# Fitting a nanobody to a DUF7351 protein

How can a binder bury greasy side chains without stranding the charges beside them? That is the problem posed by this DUF7351 domain-containing protein from unclassified Halobacteriales, whose site mixes nonpolar strand residues with aspartates and arginines. All structures and effects here are model predictions, with no binding measurements behind them.

Target (possibly one domain of the protein): MTRGPKTLDATCSICDTELSARYEDAIVSVSCENGHDYPRDFLPPKAVTGRTLEEAISIQKRRTLHDCELVRTGVCPACFDDVERRHTVLDVSQASHVLVATCEGCGRVSGAPLGMFLLREPPVVAFYHDHGVDVTETPLWELELVIAEPTVCSEDPLRLSLSIQRDGERLTLVVNTHARLLDSERACVTN

Starting nanobody: QVQLVESGGGLVQPGGRLRLSCAASGFIFGLYTMQWYRQSPGTERELVAAINASGDSTDYGDSVKGRFTISRDNAKTTVYLEMNSLKPEDTATYYCSAGFITLTYWGRGTQVTVSS

Structure prediction before any mutation:
Amino acid sequence: MTRGPKTLDATCSICDTELSARYEDAIVSVSCENGHDYPRDFLPPKAVTGRTLEEAISIQKRRTLHDCELVRTGVCPACFDDVERRHTVLDVSQASHVLVATCEGCGRVSGAPLGMFLLREPPVVAFYHDHGVDVTETPLWELELVIAEPTVCSEDPLRLSLSIQRDGERLTLVVNTHARLLDSERACVTN
Amino acid sequence: QVQLVESGGGLVQPGGRLRLSCAASGFIFGLYTMQWYRQSPGTERELVAAINASGDSTDYGDSVKGRFTISRDNAKTTVYLEMNSLKPEDTATYYCSAGFITLTYWGRGTQVTVSS
Repeated sequence: MTRGPKTLDATCSICDTELSARYEDAIVSVSCENGHDYPRDFLPPKAVTGRTLEEAISIQKRRTLHDCELVRTGVCPACFDDVERRHTVLDVSQASHVLVATCEGCGRVSGAPLGMFLLREPPVVAFYHDHGVDVTETPLWELELVIAEPTVCSEDPLRLSLSIQRDGERLTLVVNTHARLLDSERACVTN
Repeated sequence: QVQLVESGGGLVQPGGRLRLSCAASGFIFGLYTMQWYRQSPGTERELVAAINASGDSTDYGDSVKGRFTISRDNAKTTVYLEMNSLKPEDTATYYCSAGFITLTYWGRGTQVTVSS
């Protein structure tokens, strides 16, 4: 089954070119002309049948967020067996800090940037809400936290800071290496 | 430095076989869904095959189902495309792609030409 491509009313947060959506061979993808993709996993045809591409993208996003919650608790999203979790830094320019889960049962390897695990945290939900954004209904490419690059704020134990900014206000989050929120602060951007 | 290097392309007769390989480095291979895309001049890129991170779920473009097989070897950080019963319509540049959340990497491509 193939649907699209369809140009979205949105631009890539990495390169500012237009985004397009596509469903092909059990994959929903959103990408720009420079090959930056937004959410990826298999989505069976029944999840797409009788729905728009936008609805299919929303389903994939919700599945991804639920999988992140299972991974945070040490559970495989595919088979519900135990997973080994570790923090890893990728050799990439953005979203380089990831939490990786390896399932001992089915062998599935899954993971996400630290910001993905924080989207449902109350301070994050409240910040986006106060700036007119419903995290549950907003596409991942419109949520800056998804690709936020952490900075190191302490090293023993390792603590990381992520920041996002909307409408002249900044939210700063401090997390450990398992994406556990330790502190949050909101501040007006002064200039 | 992320690299995806395709090999195994070439010229082949209709009905022939080829095996493409894509060697990956510079990222944690086991996190990534891997894909093969193809593109002929004047067309958009077309998804040919995809395989999830663990290698236990695969999917294929309708035009290649039953003829092509994707596989991966996570220990060798390599993805493969076995291409059987090749047709002139399969002539294209074949690209390896790796995807993780909002990050996508592409290889430089390898040419496959099917002609009598």

Numbering is sequential along each chain, not by an antibody scheme. Substitutions are always in the binder, and each design is compared with the baseline, the best design so far.

## Design 1

Problem: The starting nanobody has no reliable pose, so its contacts are unknown. What happens with N52->D and S57->Y in CDR2 plus T102->R in CDR3?

Solution: The trio is computed to be favorable and becomes the baseline. D52 rests on target F42, Y57 on target F42 and P44, and R102 on target I147. An aromatic ring plausibly suits the phenylalanine and proline, but no substitution earns individual credit.

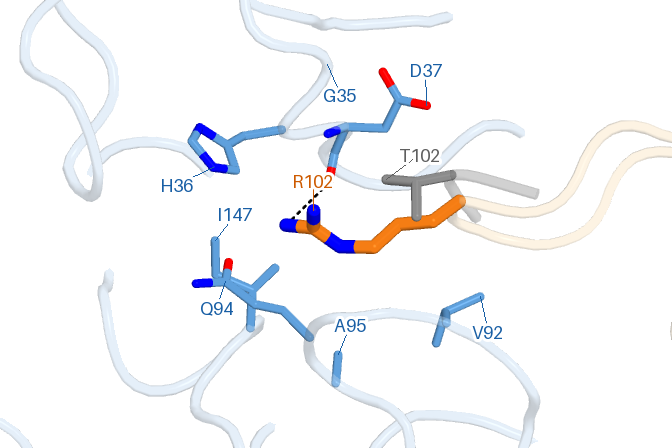
T102->R near target D37, Q94 and I147, with the old binder overlaid on the new pose (old side chain gray, new orange, target residues blue). Throughout, dashed lines are the polar contacts of just the one model drawn; the discussion ignores those that don't recur across predictions.

## Design 2

Problem: In CDR1, G30 grazes target V109, while L31 lies against target V100, V109 and S110. How do G30->N and L31->F fare?

Solution: They are computed to be strongly unfavorable, and no dependable pose remains. The added bulk may fit these strands poorly, though either substitution could be responsible.

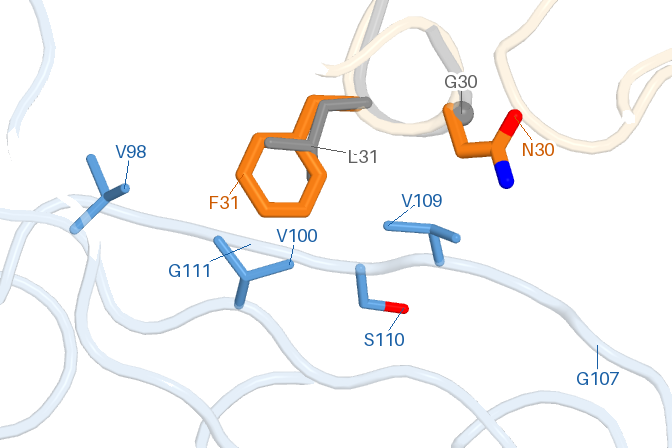
G30->N and L31->F overlaid on the baseline pose, near target V100, V109 and S110.

## Design 3

Problem: CDR1's I28 touches target V100, and Y57 covers target F42 and P44. What follows from I28->V with Y57->R?

Solution: The pair is computed to be unfavorable, with an uncertain pose. Shortening one side chain and replacing the other's ring with a charge may weaken two nonpolar contacts.

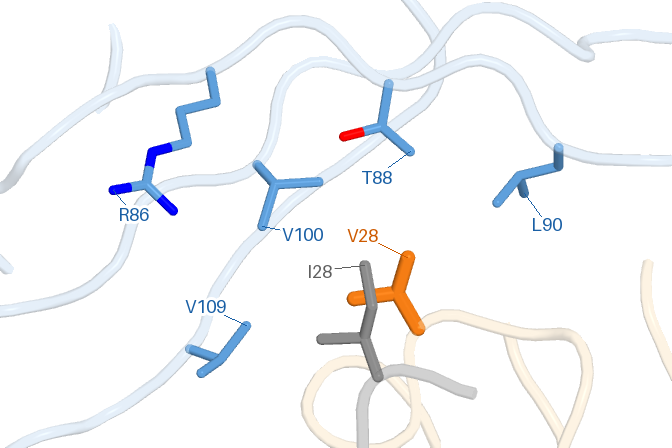
I28->V near target L90, V100 and V109.

## Design 4

Problem: G30 skims target V109, CDR2's D56 forms a salt bridge with target R108, and Y57 sits on target F42 and P44. What do G30->A, D56->T and Y57->D do?

Solution: Their combined effect is computed to be unfavorable. A30 packs against target V109, and T56 hydrogen-bonds to target R108. D57 keeps target F42 and pairs with target R63, but leaves P44. The gains apparently fail to repay the lost salt bridge and ring.

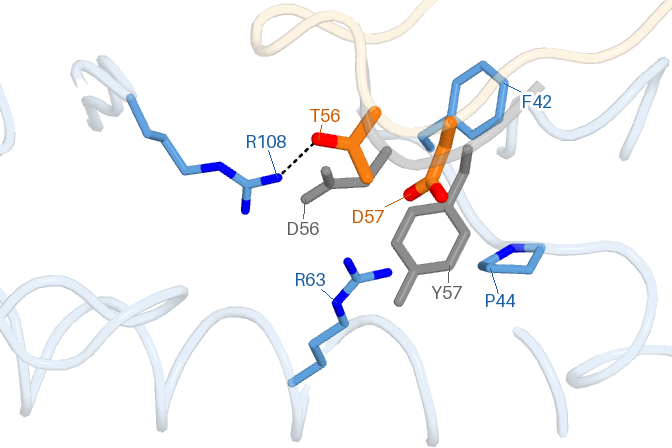
Y57->D and D56->T with target F42, P44, R63 and R108.

## Design 5

Problem: CDR2's S54 brushes target R108, and CDR3's I101 leans on target P113. What comes of S54->G with I101->S?

Solution: This design is computed to be favorable and takes over as baseline. G54 still brushes target R108, while S101 lightly touches target P39, R40 and L90. Such faint contacts do not explain the gain or show which substitution supplies it.

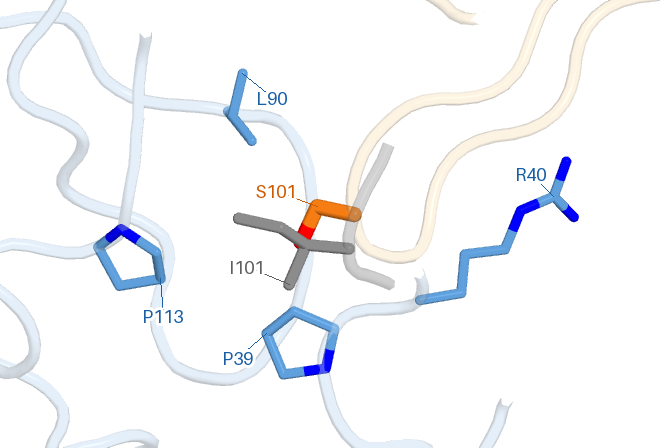
I101->S among target P39, R40, L90 and P113.

## Design 6

Problem: R102 now lies against target D37 and hydrogen-bonds to the backbones of target D37 and Q94. What is the effect of R102->K?

Solution: It is computed to be highly unfavorable, leaving no trustworthy pose. Positive charge alone seems insufficient: arginine's broad guanidinium group can probably bridge backbone sites that lysine's single amine cannot.

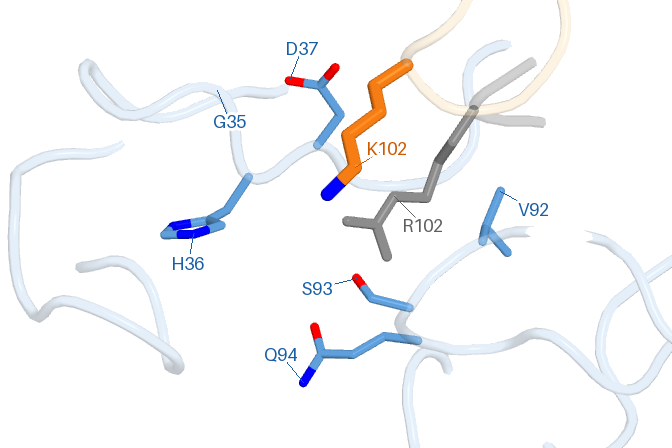
R102->K overlaid on the baseline pose, near target D37 and Q94.

## Design 7

Problem: Q35, at the end of CDR1, grazes target I27, and D56 pairs with target R108. How do Q35->L and D56->Y compare?

Solution: Together they are computed to be strongly unfavorable. L35 just reaches target D25, and Y56 packs against target A78 and R108. Binder A50 gains target F42, but binder F100 and L103 lose target L90, and binder T104 loses its hydrogen bond to target R40. Removing the salt bridge may shift the binder, though L35 could contribute.

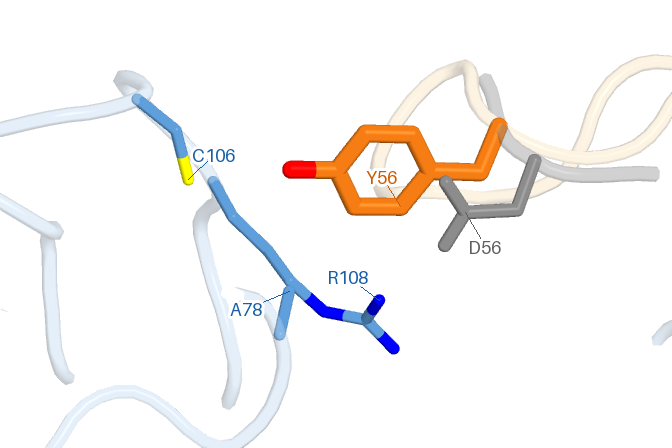
D56->Y beside target A78, C106 and R108.

## Design 8

Problem: Q35 makes only glancing contact with target I27. What does Q35->Y do?

Solution: The substitution is computed to be roughly neutral and is not kept. Y35 touches target I27 just as lightly, so the ring seems to add little. Binder L31 loses target V100, and T104 loses its hydrogen bond to target R40.

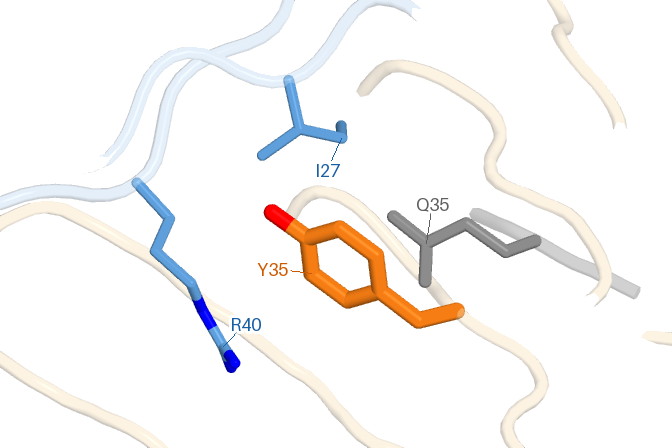
Q35->Y near target I27 and R40.

## Design 9

Problem: G99 in CDR3 has no consistent target contact. What results from G99->L?

Solution: Leucine is computed to be strongly favorable, giving a new baseline. L99 nestles against target I27 and R40, probably filling space that glycine leaves empty. Binder L31 gains target L90, S101 settles on target P39, and Q35 hydrogen-bonds to the backbone of target D25, although L103 loses target V92.

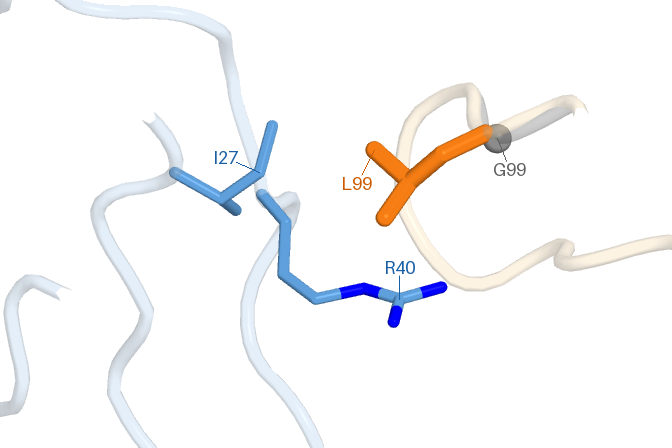
G99->L with target I27 and R40.

## Design 10

Problem: L31 contacts target L90, V109 and S110. R102 rests on target D37, and its backbone hydrogen-bonds to target R40. How do L31->S and R102->L fare?

Solution: The result is computed to be very unfavorable. S31 retains only target V109. L102 keeps both contacts and adds target V92, while binder S101 loses target P39 and L103 loses target D91. Reduced nonpolar coverage at 31 and lost charge beside target D37 are both plausible causes.

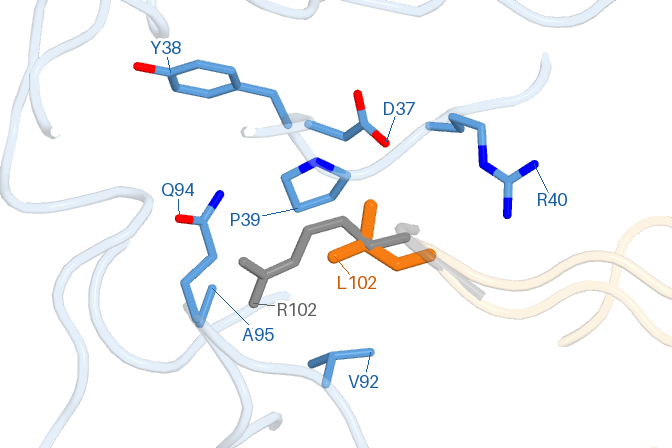
R102->L near target D37, R40 and V92.

## Design 11

Problem: L31 sits against target L90, V109 and S110. What happens with L31->Y alone?

Solution: Tyrosine is computed to be strongly unfavorable, and the pose becomes unreliable. This isolates position 31, where leucine's compact, branched shape probably fits better than a long aromatic side chain.

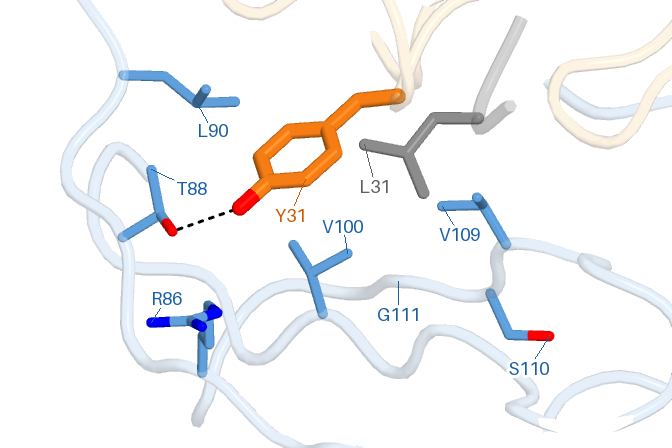
L31->Y near target L90, V100, V109 and S110.

## Design 12

Problem: L31 covers target L90, V109 and S110, and CDR2's I51 skims target F42. CDR3's L103 contacts target L90, D91 and Q94, with a backbone hydrogen bond to target R40. What do L31->N, I51->P and L103->F do?

Solution: The set is computed to be highly unfavorable, with no credible pose. Asparagine may be too polar for its surroundings, and proline may distort CDR2, but the effects cannot be separated.

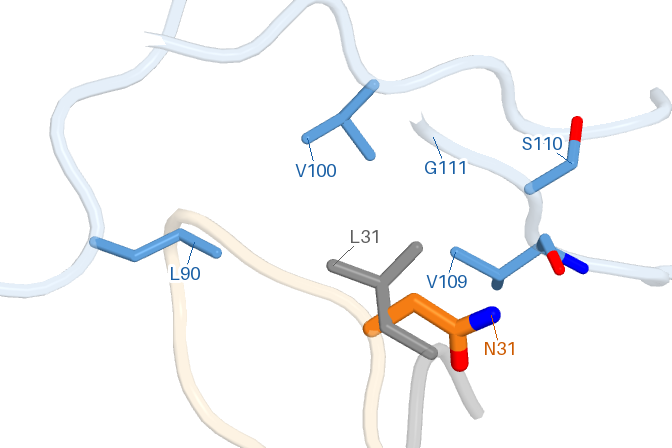
L31->N overlaid on the baseline pose, near target L90, V109 and S110.

## Design 13

Problem: Y57 covers target F42 and P44, L103 lies on target L90, D91 and Q94, and CDR3's Y105 brushes target L90 and D91. What follows from Y57->T, L103->E and Y105->W?

Solution: This combination is computed to be unfavorable. T57 keeps only target F42, and W105 makes no lasting contact. E103 still bonds to target R40, touches target L90 and V92, and hydrogen-bonds to the target D91 backbone. Binder L31, T33 and F100 lose target L90, I27 and V98 respectively, suggesting looser nonpolar packing overall.

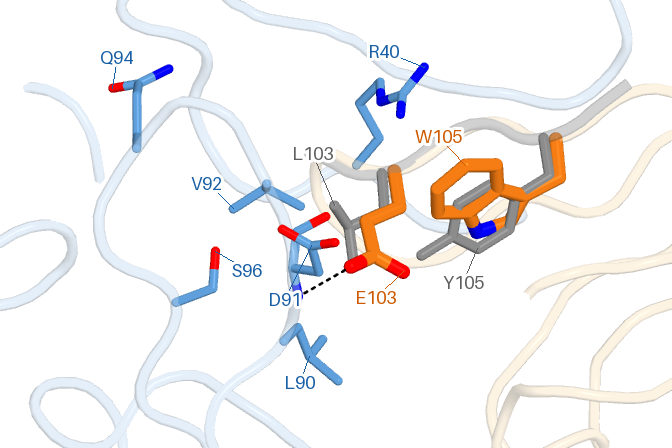
L103->E and Y105->W near target R40, L90, D91 and V92.

## Design 14

Problem: S101 touches target P39, and L103 touches target L90, D91 and Q94. Both hydrogen-bond to target R40 through their backbones. How do S101->I and L103->F compare?

Solution: The pair is computed to be about neutral, so the baseline stands. I101 adds target P113 but drops one of two bonds to target R40, while F103 keeps its bond and trades target Q94 for S96. Binder R102 leaves target D37 for the backbones of target Q94 and A95, and binder L31 and F100 lose target L90 and V98 respectively. Gains and losses appear to cancel.

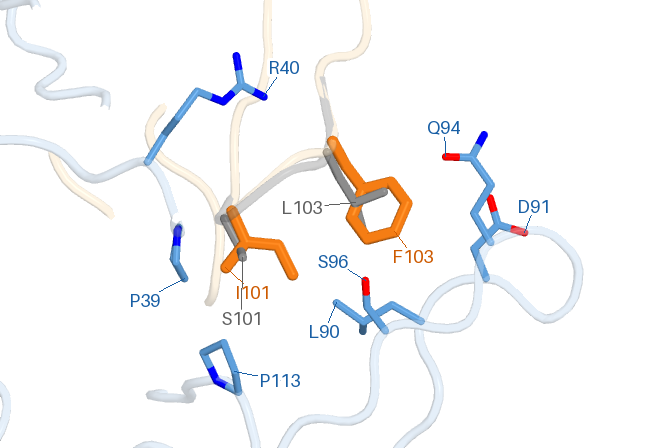
S101->I and L103->F near target P39, R40, L90, S96 and P113.

## Design 15

Problem: CDR1's Y32 grazes target L90, and CDR2's T58 grazes target F42 and P45. What results from Y32->I with T58->R?

Solution: They are computed to be strongly unfavorable. I32 has no stable contact, and R58 only brushes target F42. Binder L31, T33 and F100 lose target L90, I27 and V98 respectively. The substituted residues' own contacts explain little; perhaps they support the neighboring loops.

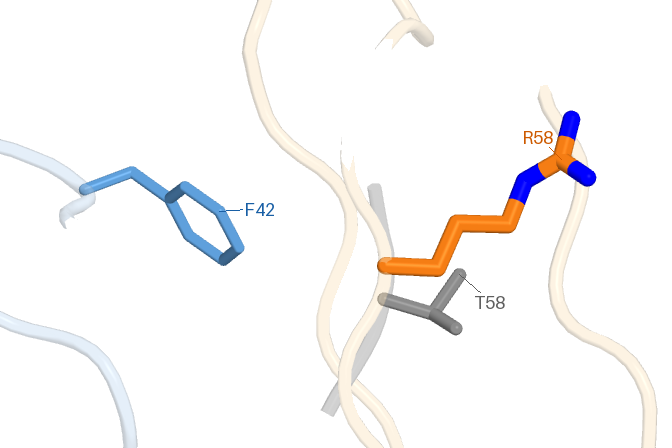
T58->R beside target F42.

## What the target wants

Design 9 is the overall best, carrying N52->D, S54->G, S57->Y, G99->L, I101->S and T102->R. It is computed to be far more favorable than the start and has a confidently predicted interface.

Final nanobody: QVQLVESGGGLVQPGGRLRLSCAASGFIFGLYTMQWYRQSPGTERELVAAIDAGGDYTDYGDSVKGRFTISRDNAKTTVYLEMNSLKPEDTATYYCSALFSRLTYWGRGTQVTVSS

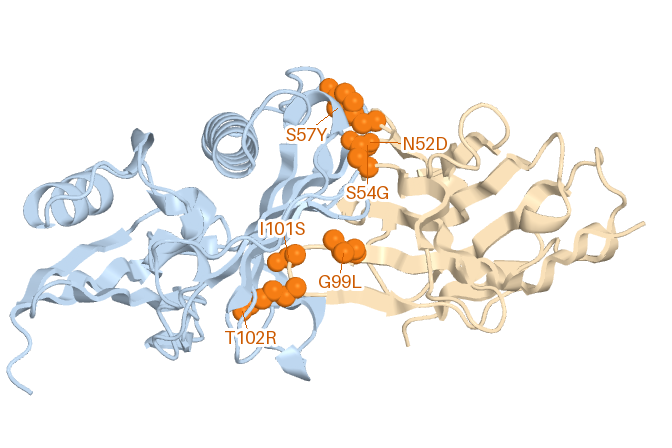
The final complex, with the target pale blue, the binder pale orange and side chains that differ from the start as orange spheres.

The predictions favor nonpolar binder side chains on the target's strands: L99 against target I27, L31 against target L90, V109 and S110, and I28 and F100 against target V100 and V98 respectively. In CDR2, they favor an aromatic residue at 57 over target F42 and P44, and an acid at 56 facing target R108, although neither is tested alone.

Polar contacts complete the modelled interface. Binder residues 101 to 104 hydrogen-bond to target R40, mostly through their backbones, while binder Q35 and framework Y37 bond to target D25. Arginine is preferred at 102, whereas 101 and 103 tolerate larger nonpolar side chains together.

The clearest things to avoid are glycine at 99, lysine at 102 and tyrosine at 31. More broadly, every design that replaces binder L31, D56, Y57 or R102 is computed to be unfavorable, even when it makes new contacts.